Interviewer: How does a binder grip a mostly helical surface where prolines, leucines and aromatic rings lie among charges of both signs? That is the problem posed by the probable chemoreceptor glutamine deamidase CheD 2 of Anaeromyxobacter dehalogenans.

The target sequence is: MSLVTVGIGDLAVTGDPRAVIVTHGLGSCIALVAWDPGLRVGGMLHFQLPASALSPERALDAPGTFADTGIPLLFHRLYARGCRKEALVVKAAGGGSFNDRGGAFDIGRRNHAAMWRILRHARVAVVAEDVGGSRSRTVRLFLDSGRVTVQSGDQVAPL

The starting binder, a nanobody, is: EVQLVESGGGLVKPGGSLRLSCAASGRTVSTNAMAWFRQAPGKEREFVSAILRSGLTFYADSVKGRFTISRDNAKNSLYLQMNSLRAEDTAVYYCAAEDDGSGFIFTGDSRYWGQGTLVTVSS

The two are predicted to dock like this:
């Protein structure tokens, strides 16, 4: 087993069946996971903010930080491995809210909305998600199967 | 209505260079994700390069290091500088635009397409 850790604003794509891609500490950030069961290639993006217009220079330096630059980058890397959009199984987790007031300060909600807007525009379905709430999450993609798990505290559930 | 017109194609020897241009209507280049695609005879149209509204650029592995995408917002034009050309680069090259900077333009889901310009790389 080979751990591939994805940090905030980062992504990874691999076809190594021994790999597990993992990202920790999802508060308001979202982990977007894509898996091609035919090619057995998978990827994970951990994005922090909904829109690159918030910091255009950061979008160039760390495009995985924003939904609108990180999501295209994730899919571009999957396509470079031979994946096709129609074959990808896409799942998401995170987007927690830590602000009781909601609204414009709810970055988790804004991240989730931005993800859906981008993916719907691209005609990409999200087949499972574990989003919202006020808990921190760890997400794992197992390359030997395409299985995705979400851990919060001691509880681990399939996604 | 968006119109895209490519130019700059032609016949070039292997190892040579060409610069493609795409003239766009309105303010398309500054407000959209822009891309180049190509289609060789008998093959599917394939992604070559893209530039998002943010300025982030993408390249197909087959052209990375040899091709450079750029834009000029004042001239509302998109460019592709093609260096170290190879026979396999022979294709009709298309300019494409998508009004959402979220950017699946490189999958061919673009809303707007040019008519194409032919590039032939041959001895």
């Amino acid at each position: 087993m080979s751990l591939v850790t994805v940090g905030i604003g980062d992504l990874a794509v691999t076809g190594d069946p021994r790999a597990v891609i993992v990202t920790h500490g999802l508060g308001s950030c979202i982990a977007l996971v894509a898996w091609d069961p035919g090619l057995r290639v998978g990827g994970m993006l951990h994005f922090q903010l909904p829109a690159s217009a918030l910091s255009p220079e950061r979008a160039l330096d760390a495009p995985g930080t924003f939904a609108d630059t990180g999501i295209p980058l994730l899919f571009h890397r999957l396509y470079a491995r031979g994946c096709r959009k129609e074959a990808l199984v896409v799942k998401a987790a995170g987007g927690g809210s830590f602000n009781d007031r909601g609204g414009a300060f709810d970055i988790g909600r804004r991240n989730h909305a931005a993800m859906w807007r981008i993916l719907r525009h691209a005609r990409v379905a999200v087949v499972a998600e574990d989003v919202g709430g006020s808990r921190s999450r760890t997400v794992r993609l197992f390359l030997d199967s395409g299985r995705v798990t979400v851990q919060s505290g001691d509880q681990v559930a399939p996604l | 209505e968006v119109q895209l017109v490519e130019s700059g194609g032609g016949l070039v020897k292997p190892g040579g260079s060409l610069r493609l241009s795409c003239a766009a209507s309105g303010r398309t280049v500054s407000t959209n994700a822009m891309a180049w695609f190509r289609q060789a005879p008998g093959k599917e149209r394939e992604f070559v390069s893209a530039i998002l509204r943010s300025g982030l650029t993408f390249y197909a592995d087959s052209v990375k290091g040899r091709f450079t995408i750029s834009r000029d917002n004042a001239k509302n034009s998109l460019y592709l500088q093609m260096n170290s050309l190879r026979a396999e680069d022979t294709a009709v090259y298309y300019c494409a635009a998508e009004d959402d900077g979220s950017g699946f333009i490189f999958t061919g889901d673009s809303r707007y397409w040019g008519q194409g310009t032919l590039v032939t790389v041959s001895s």

Designer: It has to cover nonpolar surface while leaving charged groups a partner or access to water. Every structure and binding effect we discuss is predicted; none is measured. Numbering runs sequentially along each chain, without an antibody scheme. Each mutant is built on the best binder so far, the working design.

Interviewer: How does aspartate 100 to glutamate, with arginine 111 to aspartate, compare with the start?

Designer: Its predicted affinity falls short, so the start stays. Both positions lie in the binder's CDR3 loop. Position 100 loses its salt bridge to target Arg117, position 111 finds no lasting partner either way, and the binder shifts. Neither mutation can be blamed alone.

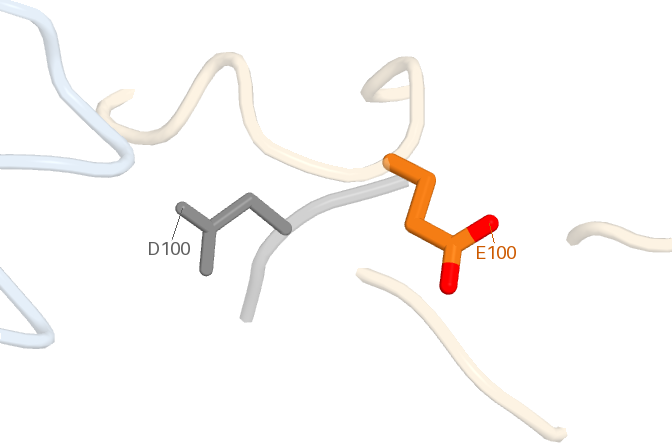
Aspartate 100 to glutamate, with no target residue near enough to draw; close-ups show old side chains gray, new ones orange and target residues blue. Dashes in these pictures mark polar contacts in a single prediction; only those that persist from model to model count as bonds in the text.

Interviewer: Is complex formation favoured by serine 54 to valine with aspartate 100 to glutamate?

Designer: Strongly favoured, in the prediction, and this becomes the working design. In CDR2, Ser54 only grazes the target, whereas Val54 rests against target Ser52 and Pro56. Glu100 merely brushes target Arg117. Valine's branched hydrocarbon plausibly suits the proline ring, though this pair doesn't isolate it.

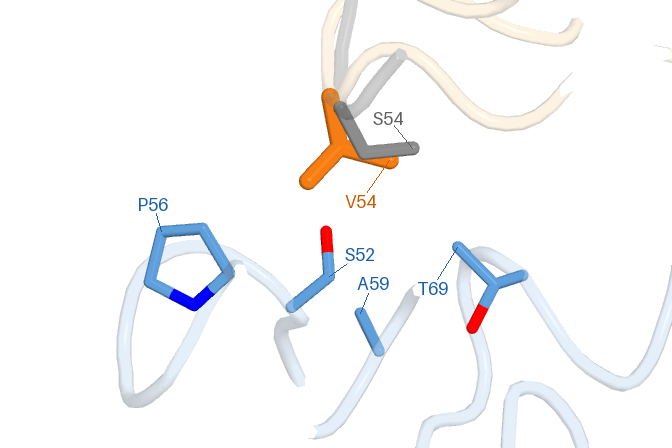
Serine 54 to valine, beside target Ser52, Pro56, Ala59 and Thr69.

Interviewer: Does threonine 107 to valine gain binding?

Designer: No, computed binding is about neutral, and threonine stays. Either CDR3 side chain lies against target Tyr79, suggesting that their shared shape matters more than the hydroxyl.

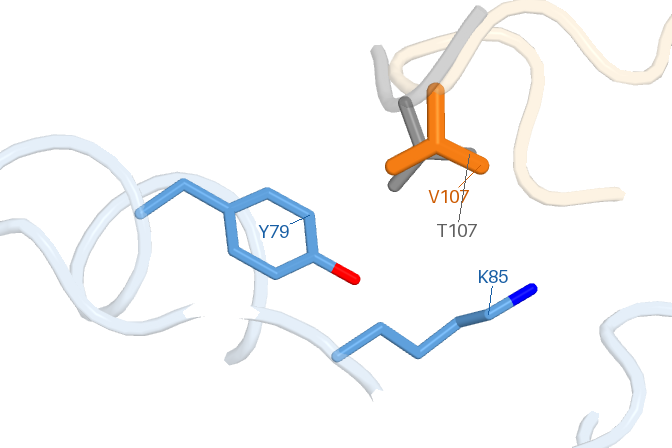
Threonine 107 to valine, with target Tyr79 and Lys85.

Interviewer: How does glutamate 100 to threonine, with phenylalanine 106 to methionine, compare?

Designer: It closely matches the working design in predicted affinity and isn't kept. Position 100 trades a glancing contact with target Arg117 for one with His121. In CDR3, Met106 retains the ring's contacts with target His76 and Tyr79 but loses Pro72, so a flexible nonpolar chain seems tolerable.

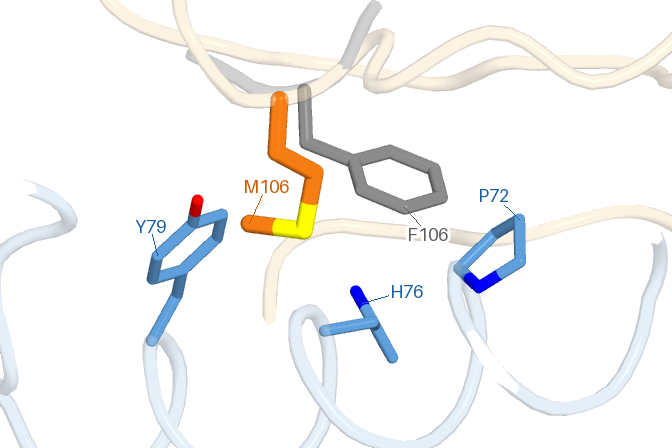
Phenylalanine 106 to methionine, with target Pro72, His76 and Tyr79.

Interviewer: Do glutamate 100 to asparagine, phenylalanine 106 to lysine and aspartate 109 to tyrosine favour the complex?

Designer: They are predicted to disfavour it heavily and are dropped. The mutant can't be placed reliably, so its contacts are unknown. Lysine puts a charge where Phe106 meets target rings, and tyrosine can't reproduce the salt bridge from CDR3's Asp109 to target Lys85. Either could be costly.

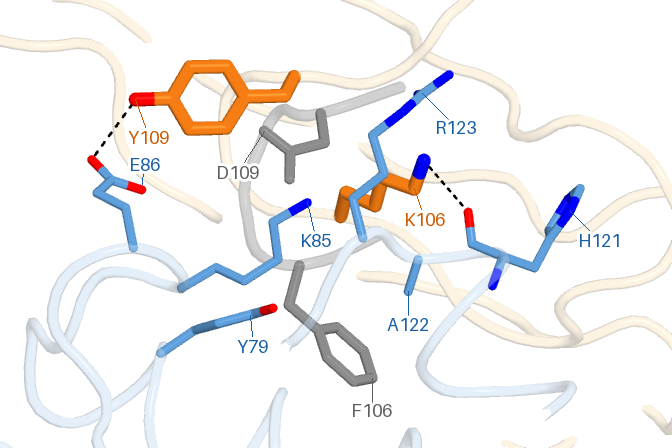
Phenylalanine 106 to lysine and aspartate 109 to tyrosine, with target residues including Tyr79, Lys85 and His121.

Interviewer: Is there a gain from phenylalanine 58 to glutamine, glutamate 98 to serine and glutamate 100 to threonine?

Designer: No, a large predicted loss, so none is kept. In CDR2, Gln58 holds target Leu73 and His76 but loses Pro72. In CDR3, Ser98 lacks glutamate's hydrogen bond to target His121, and Thr100 has no stable contact. The binder also moves, making blame hard to divide.

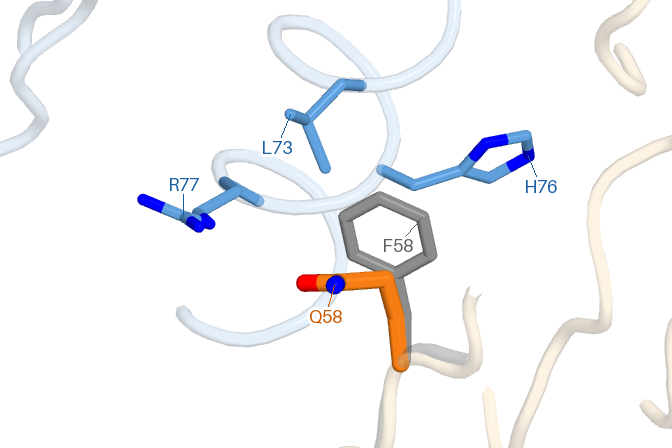
Phenylalanine 58 to glutamine, near target Leu73, His76 and Arg77.

Interviewer: How does phenylalanine 58 to asparagine compare on its own?

Designer: It falls far short in modelled affinity, and Phe58 stays. The ring covers target Pro72, Leu73 and His76; asparagine reaches only His76, albeit with a hydrogen bond. The binder shifts, and its Val54 leaves target Ser52 and Pro56. I infer that a small polar group can't replace that broad nonpolar face.

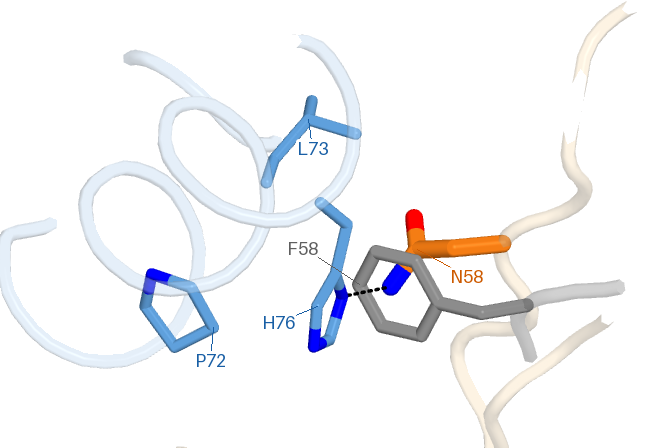
Phenylalanine 58 to asparagine, with target Pro72, Leu73 and His76.

Interviewer: Is the complex favoured by glycine 101 to aspartate, phenylalanine 104 to asparagine and arginine 111 to aspartate?

Designer: Favoured, by prediction, and all three CDR3 mutations carry forward. Asn104 gives up the ring's contacts with target Pro72 and Phe75, keeps Ala122, and hydrogen-bonds to Lys85 and the His121 backbone. Positions 101 and 111, previously unengaged, now meet the target: Asp111 hydrogen-bonds to His121, and Asp101 lies against Asp68 despite their like charges. As the binder resettles, its Arg53 forms a salt bridge with target Asp68. The polar network may outweigh the repulsion, but credit belongs to the set.

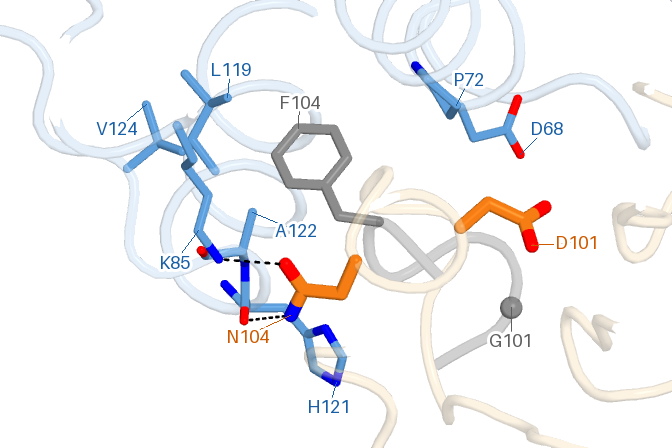
Phenylalanine 104 to asparagine and glycine 101 to aspartate, with target residues including Asp68, Lys85, His121 and Ala122.

Interviewer: Does returning valine 54 to serine gain binding?

Designer: No, it loses predicted binding, so valine remains. Val54 sits against target Ser52, Pro56 and Ala59, while serine only skims Ser52, Leu60 and Thr69. The binder's Arg53 also loses its salt bridge. This isolates position 54 and supports the case for nonpolar bulk there.

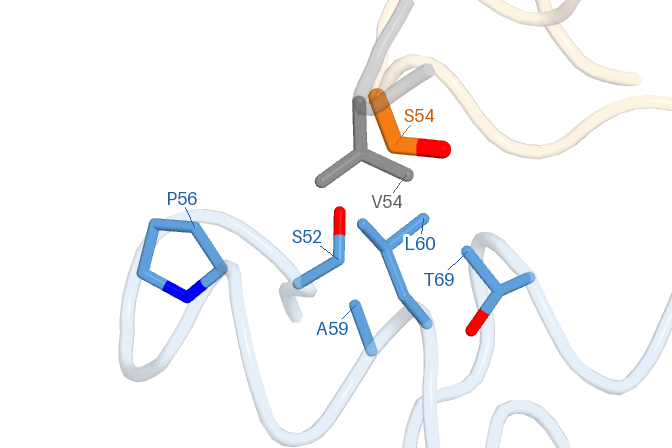
Valine 54 to serine, among target Ser52, Pro56, Ala59, Leu60 and Thr69.

Interviewer: How does glycine 55 to asparagine, with phenylalanine 106 to tyrosine, compare?

Designer: Its computed affinity is far lower, and both are discarded. Their own contacts don't explain it: position 55 in CDR2 still grazes target Leu60, and Tyr106 keeps target Pro72, His76 and Tyr79. Elsewhere, binder Arg53 loses its bridge to target Asp68. Losing glycine's backbone freedom or burying a hydroxyl might be responsible.

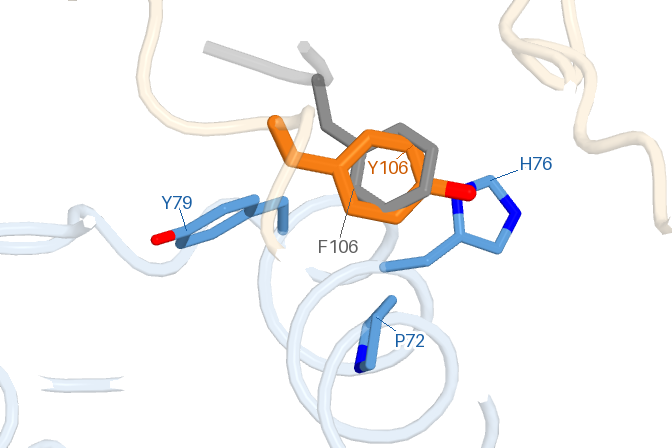
Phenylalanine 106 to tyrosine, against target Pro72, His76 and Tyr79.

Interviewer: Does glutamate 100 to aspartate favour the complex?

Designer: It disfavours it in the prediction, so Glu100 stays. In this working design, glutamate lies along target Arg117, Ile118 and His121 and forms a salt bridge with Arg117. Aspartate keeps only the bridge, suggesting that the extra methylene provides useful packing.

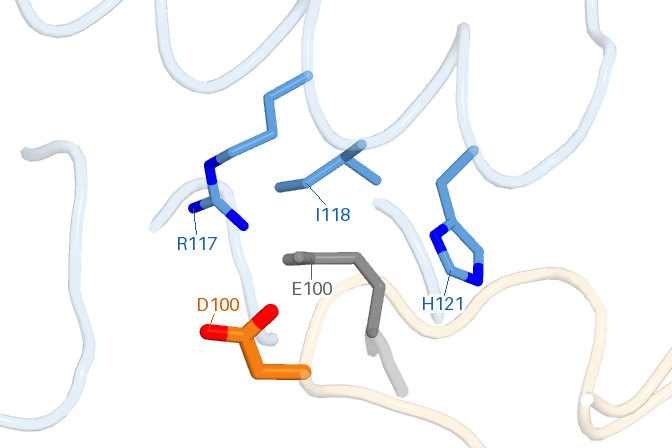
Glutamate 100 to aspartate, with target Arg117, Ile118 and His121.

Interviewer: Should serine 102 to leucine count as a gain of binding?

Designer: No, binding is expected to weaken, and serine stays. This CDR3 residue nestles against target Ile118, His121 and Ala122. Leucine keeps Ala122 and reaches target Ile71, Pro72, Phe75 and Tyr79, but the binder shifts and its Leu52 leaves target Thr69 and Pro72. The bulk apparently disturbs the fit elsewhere.

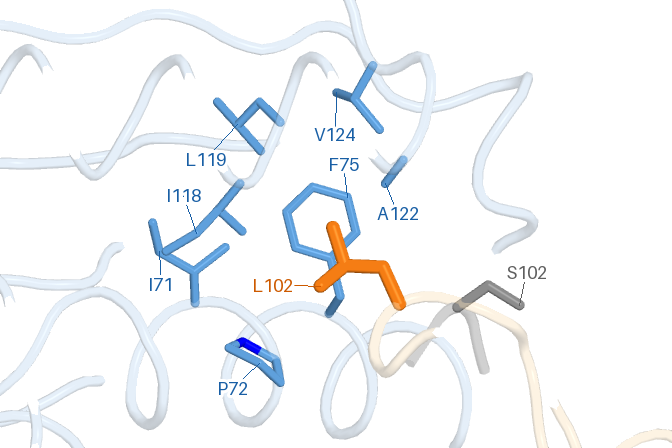
Serine 102 to leucine, with target residues including Ile71, Pro72, Phe75 and Ala122.

Interviewer: How does arginine 53 to histidine compare?

Designer: It falls short in predicted affinity and is set aside. Arg53, in CDR2, pairs with target Asp68, though it also approaches the target's positive Arg117. Histidine only brushes target Ser52 and Asp68, probably because it is shorter and mostly uncharged.

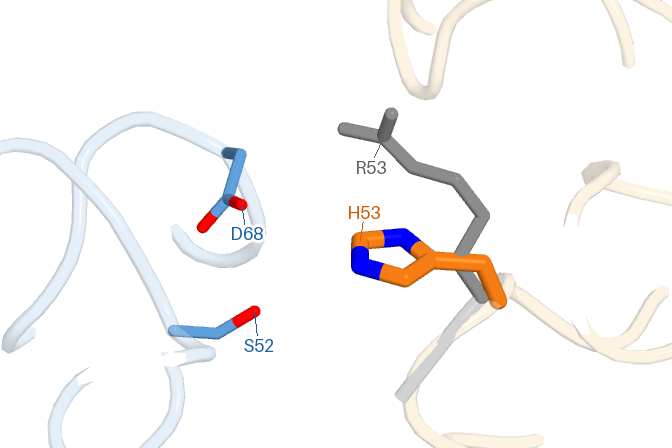
Arginine 53 to histidine, near target Ser52 and Asp68.

Interviewer: Is the complex favoured by aspartate 101 to asparagine with serine 102 to isoleucine?

Designer: Disfavoured, as modelled, so neither is kept. Asn101 escapes the like charge of target Asp68 and hydrogen-bonds to His121. Ile102 leaves serine's site for target Asp68 and Pro72, and binder Arg53 loses its salt bridge. Bulk at 102 may again be the trouble, though it isn't isolated here.

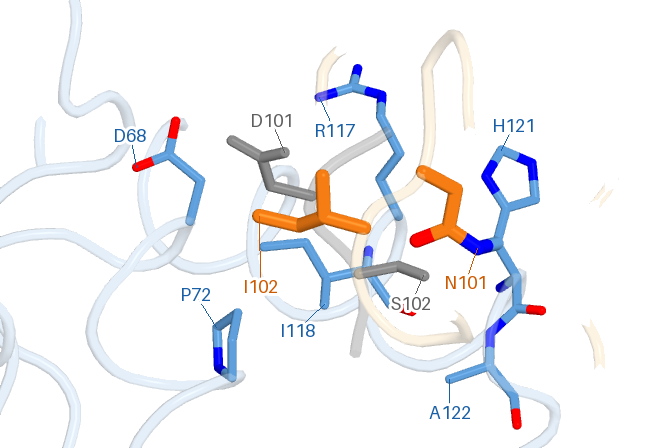
Aspartate 101 to asparagine and serine 102 to isoleucine, with target residues including Asp68, Pro72 and His121.

Interviewer: Does glutamate 98 to aspartate gain binding?

Designer: Yes, a slight predicted gain, and it joins the working design. Glu98 by now hardly reaches target His121, whereas Asp98 hydrogen-bonds to it. The shorter acid may be better placed, although binder Ser102 loses packing against target His121 and Ala122.

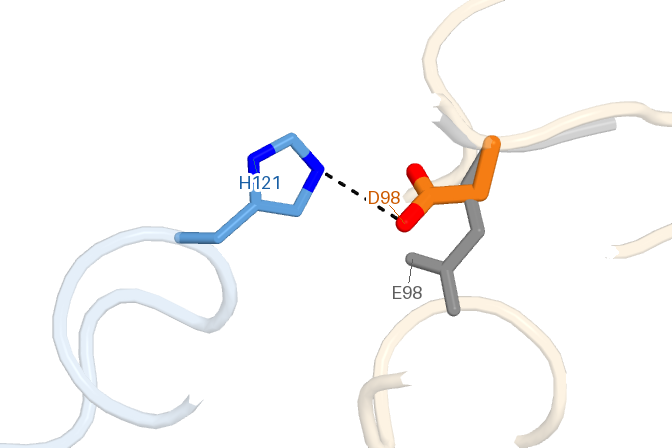
Glutamate 98 to aspartate, beside target His121.

Interviewer: How does aspartate 99 to glutamate compare?

Designer: Computed affinity is about the same, so Asp99 stays. Either acid at this CDR3 position only skims target His121, and the added length seems to offer little.

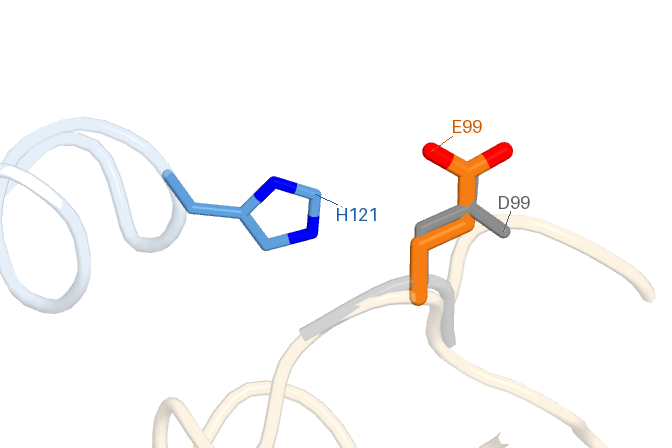
Aspartate 99 to glutamate, beside target His121.

Interviewer: Does asparagine 32 to leucine favour the complex?

Designer: Slightly, by prediction, and it is kept. Neither residue at this CDR1 position holds a lasting target contact, and binder Asp98 loses its hydrogen bond to target His121. The contacts leave this gain unexplained.

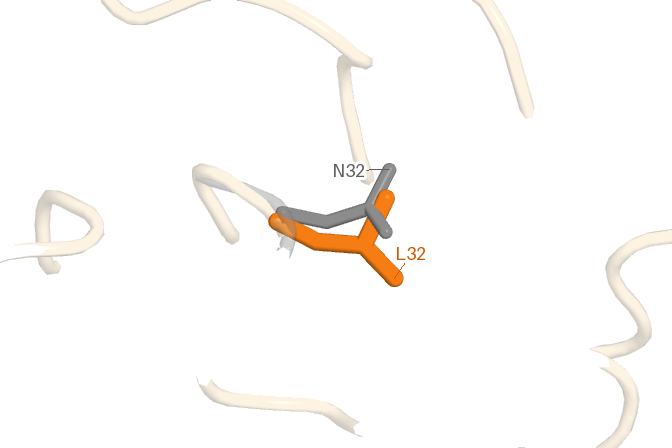
Asparagine 32 to leucine, with no target residue near enough to draw.

Interviewer: Which design comes out best overall?

Designer: That one, with predicted binding far better than the start. It carries Leu32, Val54, Asp98, Glu100, Asp101, Asn104 and Asp111.

Its sequence is: EVQLVESGGGLVKPGGSLRLSCAASGRTVSTLAMAWFRQAPGKEREFVSAILRVGLTFYADSVKGRFTISRDNAKNSLYLQMNSLRAEDTAVYYCAADDEDSGNIFTGDSDYWGQGTLVTVSS

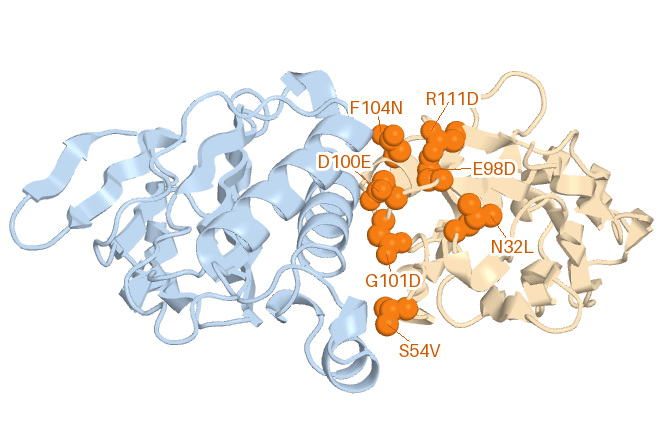
The final complex, with the target pale blue, the binder pale orange and side chains that differ from the start as orange spheres.

Interviewer: So what does this target want from a binder?

Designer: The predictions favour a largely nonpolar CDR2. The clearest cases are Phe58 over target Leu73 and His76, and Val54 against target Ser52, Pro56 and Ala59. Binder Leu52 and Leu56 extend that surface, while Phe106 and Thr107 cover target Tyr79.

Beside this, they favour polar CDR3 residues of suitable reach: the longer Glu100 along target Arg117, the shorter Asp98 at target His121, and a small Ser102. Asn104 and Asp111 hydrogen-bond to that histidine, and Asp109 pairs with target Lys85, though none of those three is examined alone. Arginine is preferred to histidine at binder position 53, even though its salt bridge doesn't persist in the final model.

They argue against small polar residues at binder positions 54 and 58, bulk at 102, and the combination of Asn55 with Tyr106. A new hydrogen bond or a larger side chain is best judged together with what it displaces across the interface.